# A minibinder for SpoVG, side chain by side chain

The target was SpoVG, a bacterial protein annotated as a putative septation protein. Its binding site combined hydrophobic side chains on β-strands with a rim of polar and charged residues.

Target sequence: MQITDVRIKLLNIDNRLKAIASVTFDDEIVIHDIKVIEGEEGLFLAMPSRKVGNDRYRDIAHPISSPAREKIETAVINKYNEEFEKQSSVETEPVTEENMETAENENE

The starting binder, an 80-residue helical miniprotein: DLEEFASRFRYLMNRTTNPKIKAVLGKLLNVVETPPADGKKLAKKYANQLWKVGDKEKDYDIKAPVFLLAYAINKYIASQ

This is the structural model for those sequences.
């Protein structure tokens, strides 16, 4: 299963929820409403879920293996960094946004 | 709104084996079900604690929804 498209909607609010993503697999199936979240250790994803009963929730979709999770995370985070760079810059040189310095306390 | 938060708290409390996350969710559930006079302040305090204990969680199937819930609580409080 190949990731064939990633769409990012950057959020205008300066908060820990950075973006909403959609991921297309094999040009055939799209998963919407994947959230890009900034934690203290970097960006991570939350898969969409829905209520299915009294106090019961189920992911609409989620990876069921570590390689699949990593594949989706890498694709979404890379696309997020690309889109963020475009919005904040007009130059042509790409910047690797994964250079966050995690050794420092963060002022959130 | 408040009923949805309580449902989310109960759901995660039943899914996780992390006692620190369970404890903070229980405190949040009490604030929603028996609102004290300083409920907004306590909810903000416990949402920040939830963020902190969730950040140490290794199971992303628990970590991600815990983070989203902490975010949603703080956003709800700010809108009040």
């Amino acid at each position: 299963m190949q990731i064939t498209d990633v769409r990012i909607k950057l959020l205008n609010i300066d908060n820990r929820l950075k973006a909403i993503a959609s991921v297309t697999f094999d040009d055939e199936i799209v998963i919407h409403d994947i959230k890009v979240i900034e934690g203290e250790e970097g960006l991570f994803l939350a898969m969409p879920s829905r209520k299915v009963g009294n106090d019961r929730y189920r992911d609409i979709a989620h990876p069921i293996s570590s390689p699949a999770r990593e594949k989706i995370e890498t694709a979404v985070i890379n696309k997020y960094n690309e889109e963020f760079e475009k919005q904040s810059s007009v130059e042509t040189e790409p910047v690797t946004e994964e250079n966050m310095e995690t050794a420092e306390n963060e002022n959130e | 709104d408040l009923e949805e938060f309580a449902s989310r708290f109960r759901y995660l409390m039943n899914r996780t084996t992390n006692p620190k996350i369970k404890a903070v969710l229980g405190k949040l559930l009490n604030v929603v079900e028996t609102p004290p006079a300083d409920g907004k302040k306590l909810a903000k305090k416990y949402a920040n604690q939830l963020w902190k204990v969730g950040d140490k969680e290794k199971d992303y199937d628990i970590k991600a929804p815990v983070f989203l819930l902490a975010y949603a609580i703080n956003k709800y409080i700010a809108s009040q």

All structures here were computed rather than measured, so every effect on binding is a prediction.

In the starting model, binder helix 1 lay against target D55 and Y57, and helix 3 reached target loop residues R16 and E40. Helix 4 covered the target's hydrophobic I37, F44 and A46 and extended to its N15 and L17. Each candidate was built on the running best and compared with it.

## Helices 1 and 3 and the target's loops

For the binder carrying E4V/D55Y, predicted association with the target was disfavored relative to the starting design. Binder E4 had hydrogen-bonded to target Y57, and binder D55 to the backbone of target E40. With both replaced, the binder could not be placed reliably. Losing those polar anchors may have mattered, but neither mutation was tested alone.

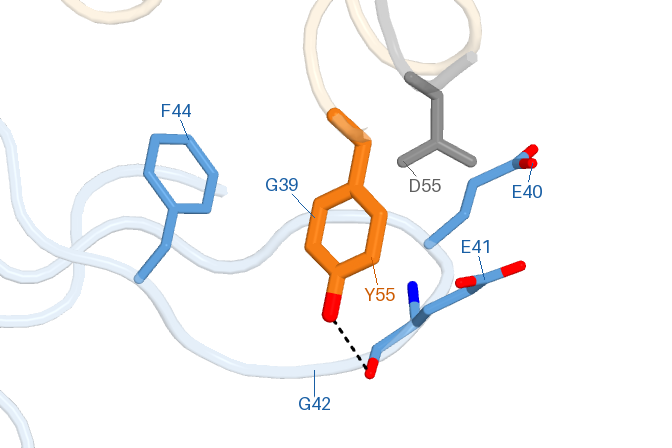
Binder D55Y near target E40, E41 and F44, with the old side chain in gray, the new one in orange and target residues in blue. In every panel, a dashed line is a polar contact in that particular model; the text counts only contacts that most of the models share.

When R10F/Y71F was applied, modelled binding weakened. Binder R10 had formed a salt bridge with target D55, while binder Y71 rested against target N15 and L17. The phenylalanines removed a positive charge at one site and a hydroxyl at the other, and no dependable complex emerged to show which mattered.

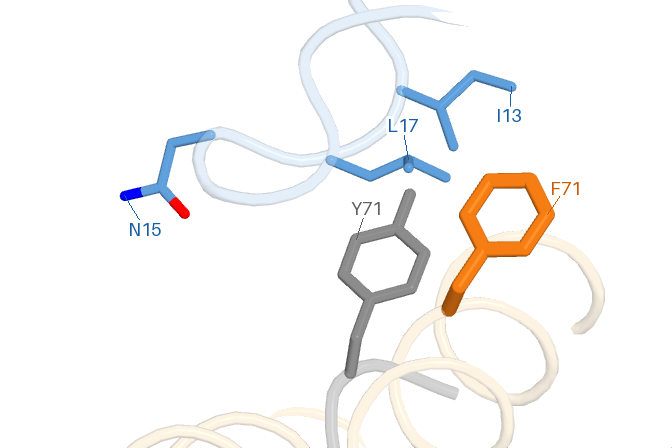
Binder Y71F beside target I13, N15 and L17.

With Y11D/W51D/D55Y/F67I, binding was predicted to be about the same, so the starting design stayed. Binder D11 kept the tyrosine's hydrogen bond to the backbone of target Y57. Binder D51 gained a salt bridge with target R16 but sat near the like-charged E40. Binder Y55 gave up the bond to target E40 and leaned on E41, while the smaller I67 kept target F44 but lost I37 and G39. Gains and losses may have cancelled.

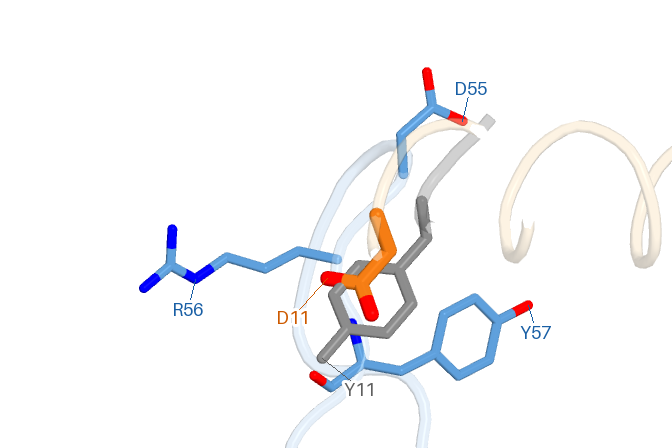
Binder Y11D with target D55, R56 and Y57.

The computed verdict on R10K/Y71L was that binding worsened. Lysine kept the charge that binder R10 had offered target D55, and leucine kept a hydrophobic side chain where binder Y71 had met target L17. Even so, the model found no convincing arrangement, leaving the contacts unable to explain the loss.

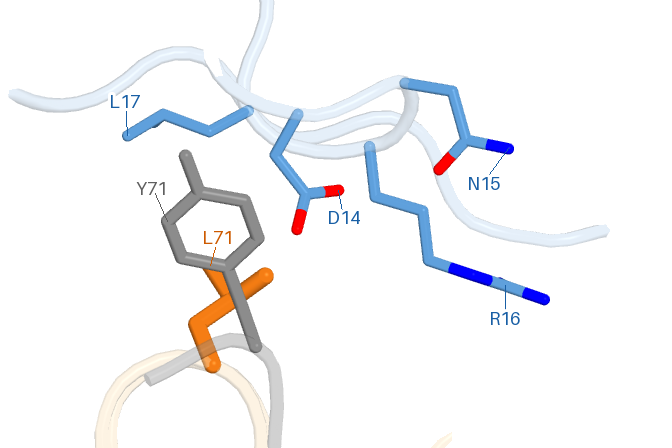
Binder Y71L by the target stretch from D14 to L17.

For the binder carrying Y71Q, predicted association was on par with the running best, and the mutation was not kept. Glutamine preserved the contacts with target N15 and L17 and added a hydrogen bond to the L17 backbone. The aromatic ring seemed dispensable, although the new bond brought no net advantage.

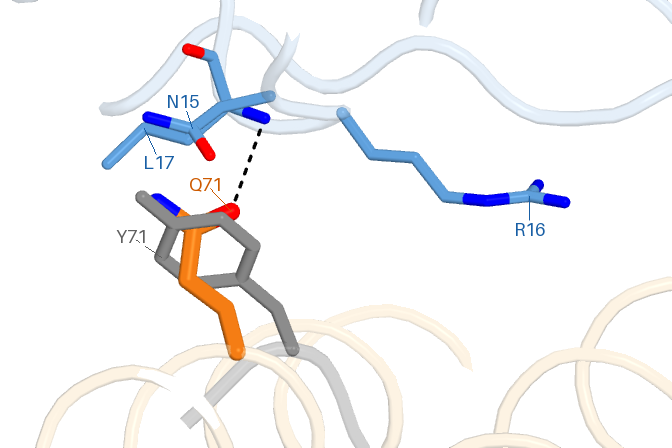
Binder Y71Q alongside target N15, R16 and L17.

## Helix 1 along target D55 to Y57

Once S7W was introduced, the interaction was expected to weaken. The small binder S7 had nestled against target D55 and Y57, hydrogen-bonding to the aspartate. Tryptophan left the binding geometry uncertain, plausibly because it removed that hydroxyl and put a large ring where the proteins came close.

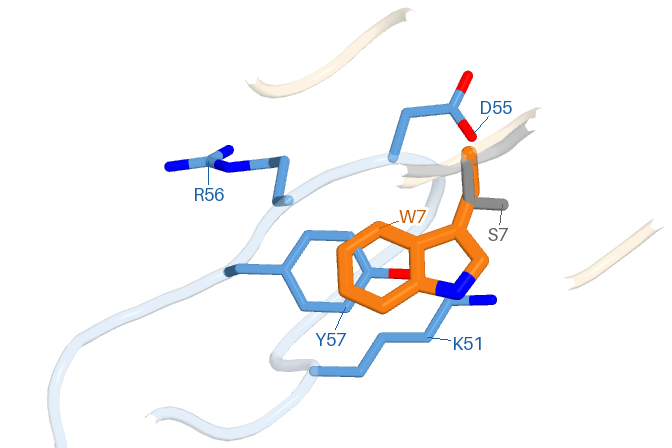
Binder S7W, laid onto the earlier design's pose, among target K51, D55, R56 and Y57.

Making E3K/F9I/Y11D/Y71M was predicted to compromise binding. Binder E3 and F9 had made no lasting contact with the target, whereas Y11 lay along target D55 to Y57 and Y71 met target N15 and L17. The candidate had no well-defined placement, and the loss could not be assigned to any one mutation.

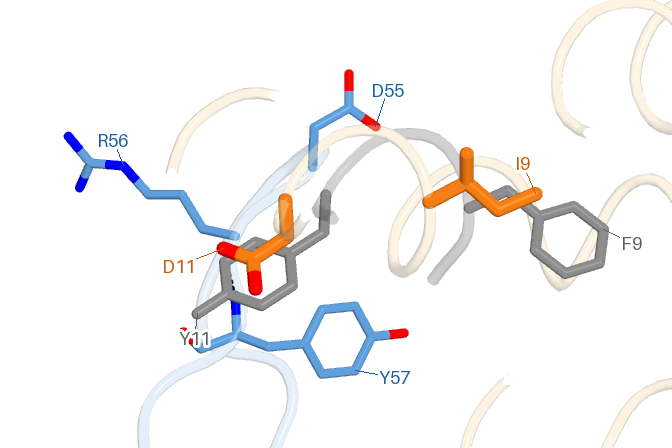
Binder Y11D and F9I, shown with target D55, R56 and Y57.

For Y11D/W51F, the computed verdict was improved binding, and this candidate became the running best. Binder D11 retained the contacts with target D55, R56 and Y57, including the backbone hydrogen bond, and F51 lay against target R16 as the tryptophan had. The binder shifted, bringing its Y71 against target E104 and easing its E4 off the surface of target Y57. Smaller side chains may have allowed a better seating, though neither mutation could be credited separately.

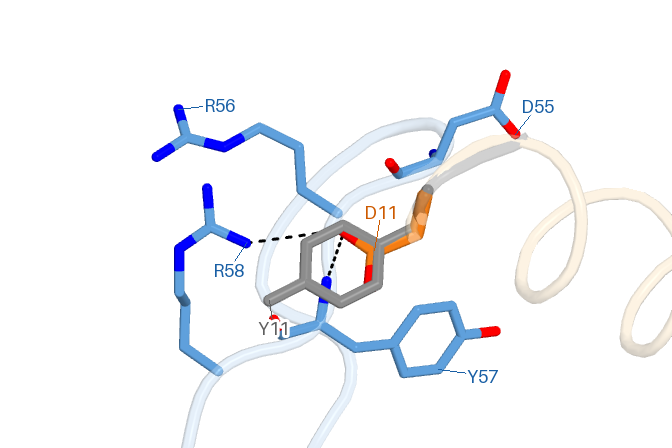
Binder Y11D near target D55 to R58, with the old binder laid onto the new pose.

## Helix 4 and its neighbors across the site

For the binder carrying Y71I, predicted association was strongly favored over the running best, and the mutation was carried forward. Tyrosine had touched target N15, L17 and E104, while isoleucine settled against R16 and L17. A compact, branched hydrocarbon probably fitted the leucine and the nonpolar stem of the arginine better. Leucine and methionine had appeared here only alongside other mutations, so those candidates were not clean tests of shape.

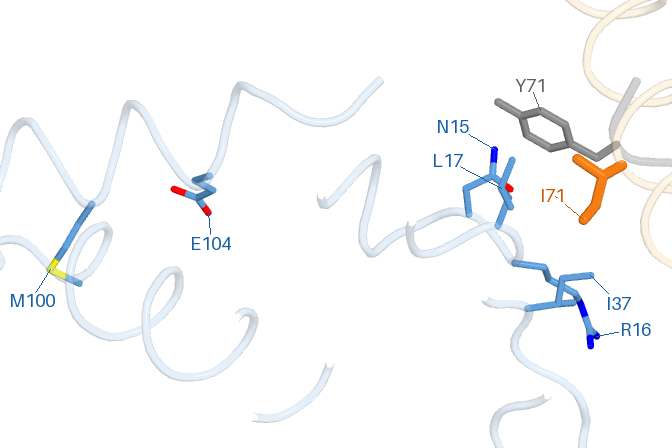
Binder Y71I amid target N15, R16, L17, I37 and E104.

When R8T was applied, modelled binding weakened sharply. The long binder R8 had reached target Y57, but threonine made no sustained contact. The hydrogen bond from binder E4 to target Y57 and the salt bridge from binder R10 to target D55 also disappeared. This suggested that R8 helped hold the neighboring stretch of helix 1 in position.

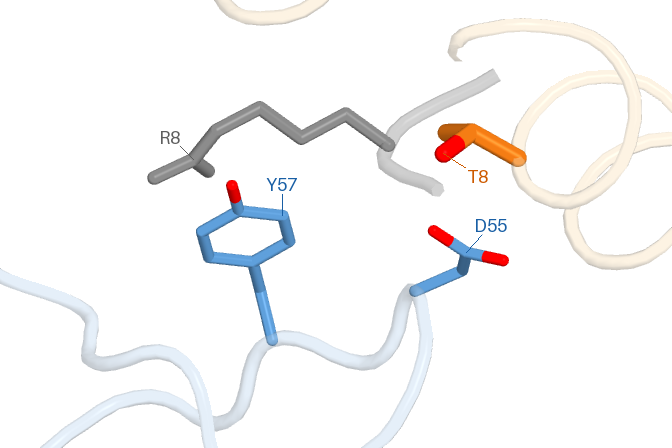
Binder R8T opposite target D55 and Y57.

With R15W/F51Q/F67E/I71R, binding was expected to be severely compromised. Binder R15 had only grazed target Y57, but F51 and I71 had both contacted target R16, and F67 had covered target I37, G39 and F44. No trustworthy complex was obtained. Making so much of the hydrophobic face polar or charged was a likely cause.

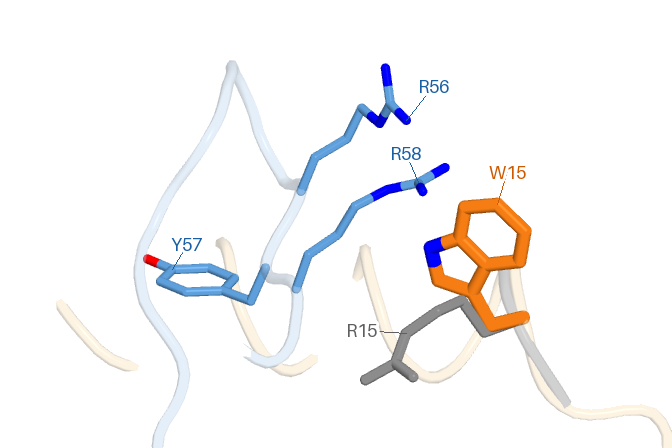
Binder R15W, laid onto the earlier design's pose, near target R56, Y57 and R58.

The prediction for S7K/R10E/L68F/I71Q was much worse binding, with no settled position on the target. Lysine replaced the serine that bonded to target D55, and R10E reversed the charge facing that same aspartate. L68F added bulk against target K35, I37 and A46, while I71Q put a polar group by target L17. Any of these could have contributed.

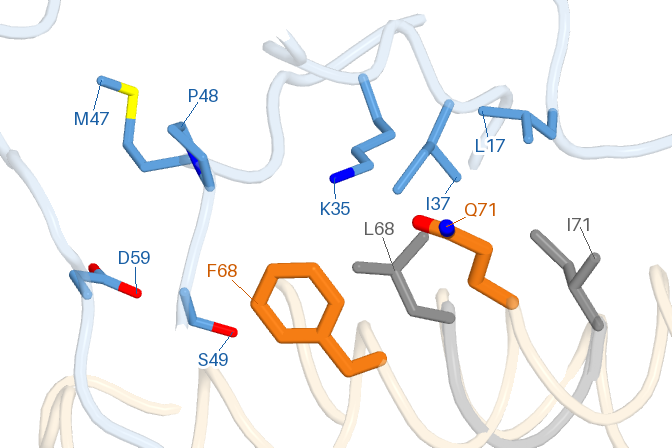
Binder L68F and I71Q with target residues including L17, K35, I37 and M47.

For the binder carrying F67H, modelled association was strongly disfavored relative to the running best. Histidine still met target I37 and F44 but no longer G39, and a new contact between binder Y60 and target R69 did not compensate. The smaller, more polar ring was probably a poorer cover for this hydrophobic patch.

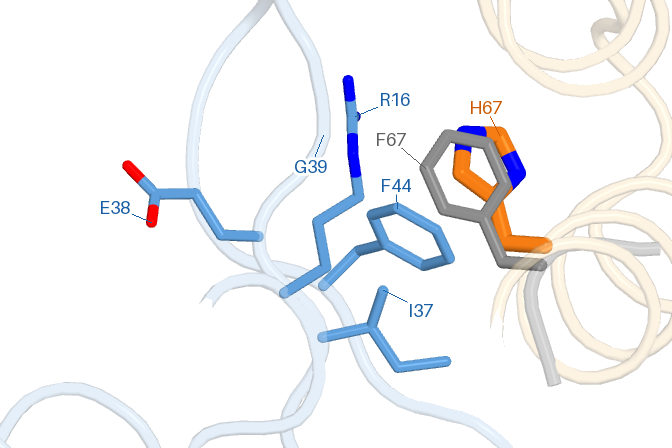
Binder F67H near target I37, G39 and F44.

## The charged rim

When E4L/R8M/R15I/F51W was applied, predicted binding fell steeply, and the binder's placement became unclear. Binder E4, R8 and, marginally, R15 had all touched target Y57. Their replacements removed the charges and E4's ability to hydrogen-bond through its side chain, while F51W restored a larger ring by target R16. The individual effects could not be separated.

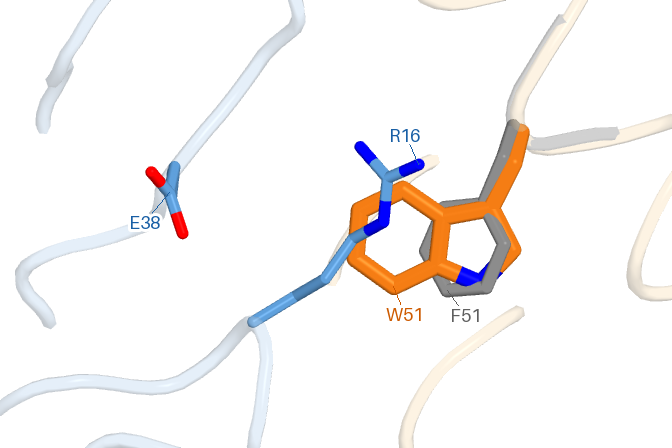
Binder F51W, laid onto the earlier design's pose, beside target R16 and E38.

Making S7Y/F51Q was predicted to compromise binding badly. Binder S7 had bonded to target D55, and F51 had lain against target R16. The model gave no reliable new contacts, but extra bulk at position 7 and the loss of an aromatic face at position 51 were both plausible costs.

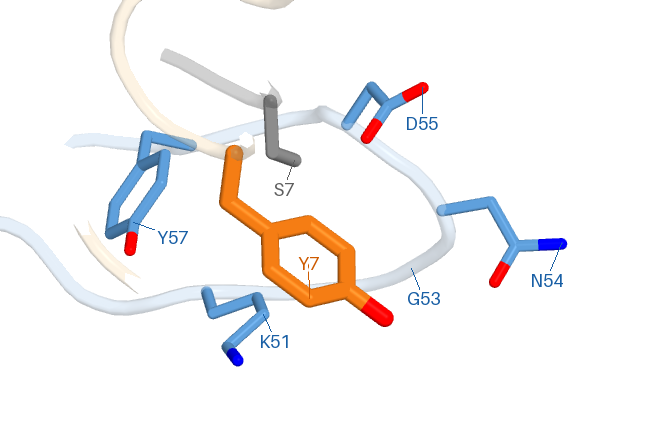
Binder S7Y with target K51, G53, D55 and Y57.

The computed verdict on L2S/F9I/N14R/Y60K was improved binding, and all four mutations entered the running best. Binder positions 2 and 9 still lacked regular target contact. Unlike the asparagine, binder R14 reached across, hydrogen-bonding to the backbone of target D55 and lying against R56 despite their like charges. Binder K60 exchanged the tyrosine's contact with target F44 for a salt bridge with E73, and binder E4 gained one with target K51. These polar links may explain the gain, though no mutation was isolated.

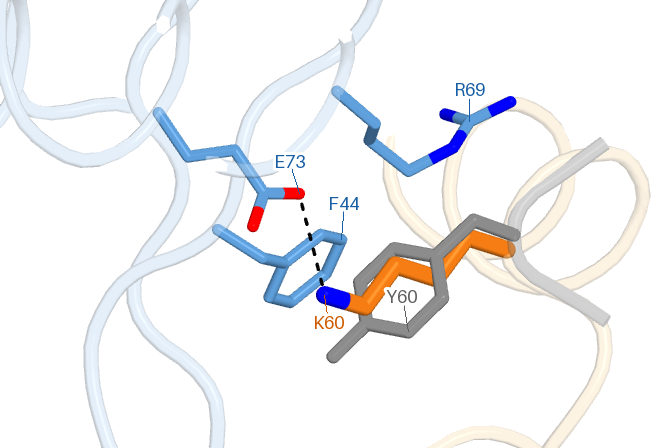
Binder Y60K among target F44, R69 and E73.

## Close contacts on helices 4 and 1

For the binder carrying A64E, predicted association was heavily disfavored relative to the running best. Alanine had sat against target A46. Glutamate also reached target L45 and bonded to the M47 backbone, but it brought a negative charge near target D59. Salt bridges from binder E4 to target K51 and from binder D55 to target R16 were lost. Repulsion and crowding probably outweighed the added contacts.

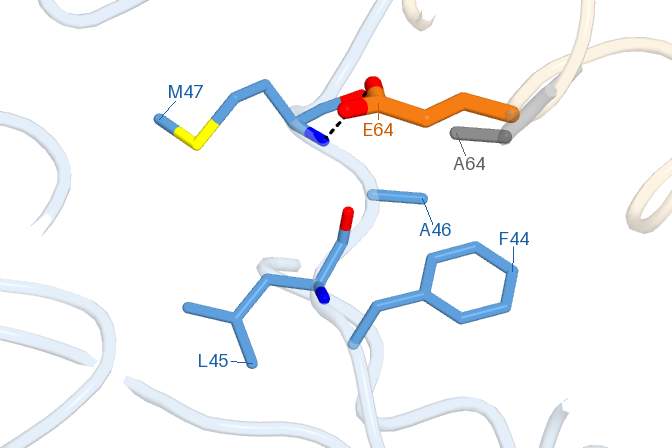
Binder A64E against target F44, L45, A46 and M47.

When S7Y/K63I was applied, binding was expected to weaken greatly. Binder Y7 spread over more of the target, including K51 and R56, but traded serine's hydrogen bond with target D55 for one to the G53 backbone. Binder I63 touched target F44 as lysine had, while binder K60 lost its salt bridge with target E73. The result fitted a preference for serine at position 7, although K63I may have shared the blame.

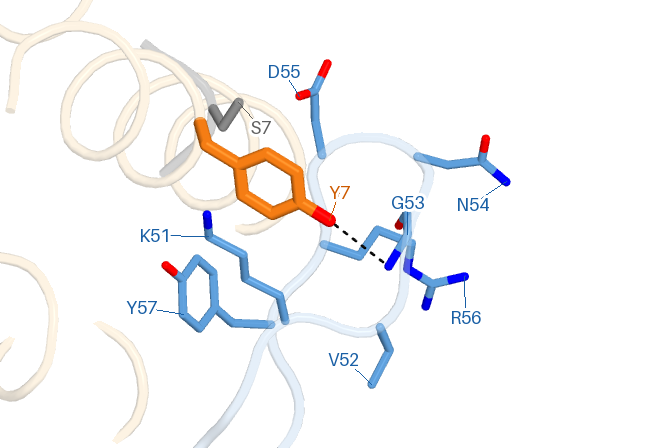
Binder S7Y along the target segment from K51 to Y57.

With I71E, modelled binding was severely compromised. Glutamate touched target N15 and hydrogen-bonded to the R16 backbone, but it gave up isoleucine's close fit against R16 and L17. Binder E4 also lost its salt bridge with target K51. A backbone hydrogen bond apparently could not repay the lost nonpolar contact and the cost of drawing a charge out of water.

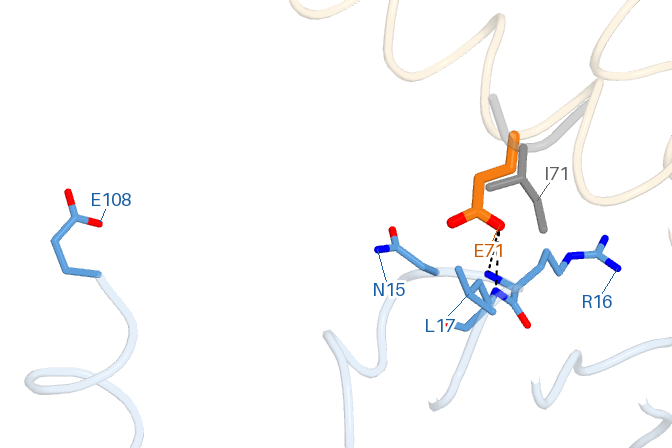
Binder I71E beside target N15, R16, L17 and E108.

## The whole interface

The best design overall carried L2S/F9I/Y11D/N14R/W51F/Y60K/Y71I and was predicted to bind far better than the start.

Its sequence: DSEEFASRIRDLMRRTTNPKIKAVLGKLLNVVETPPADGKKLAKKYANQLFKVGDKEKDKDIKAPVFLLAIAINKYIASQ

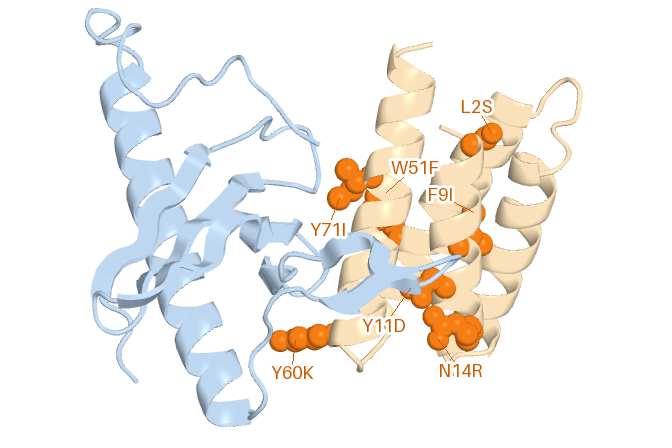
The final complex, with the target in pale blue, the binder in pale orange and side chains that differ from the start as orange spheres.

The predictions favored a hydrophobic face on binder helix 4, with F67 over target I37 and F44, L68 against target I37 and A46, a small alanine at 64, and isoleucine at 71 against target R16 and L17. Single mutations supported the choices at 64, 67 and 71. Nearby, the best design placed the aromatic F51 against target R16.

On helix 1, the models favored a small hydrogen-bonding serine at 7 and a long arginine at 8. Binder E4, R10, D11 and R14 completed a polar network around target K51 and D55 to Y57, while on helix 4, K60 paired with target E73. The evidence for these residues, and for F51 and L68, came only from combined mutations.

The predictions argued against bulk at binder position 7, a short side chain at 8, glutamate at 64 or 71, and a polar ring at 67. Extra contacts did not rescue candidates that disturbed the hydrophobic face or the salt bridges around it.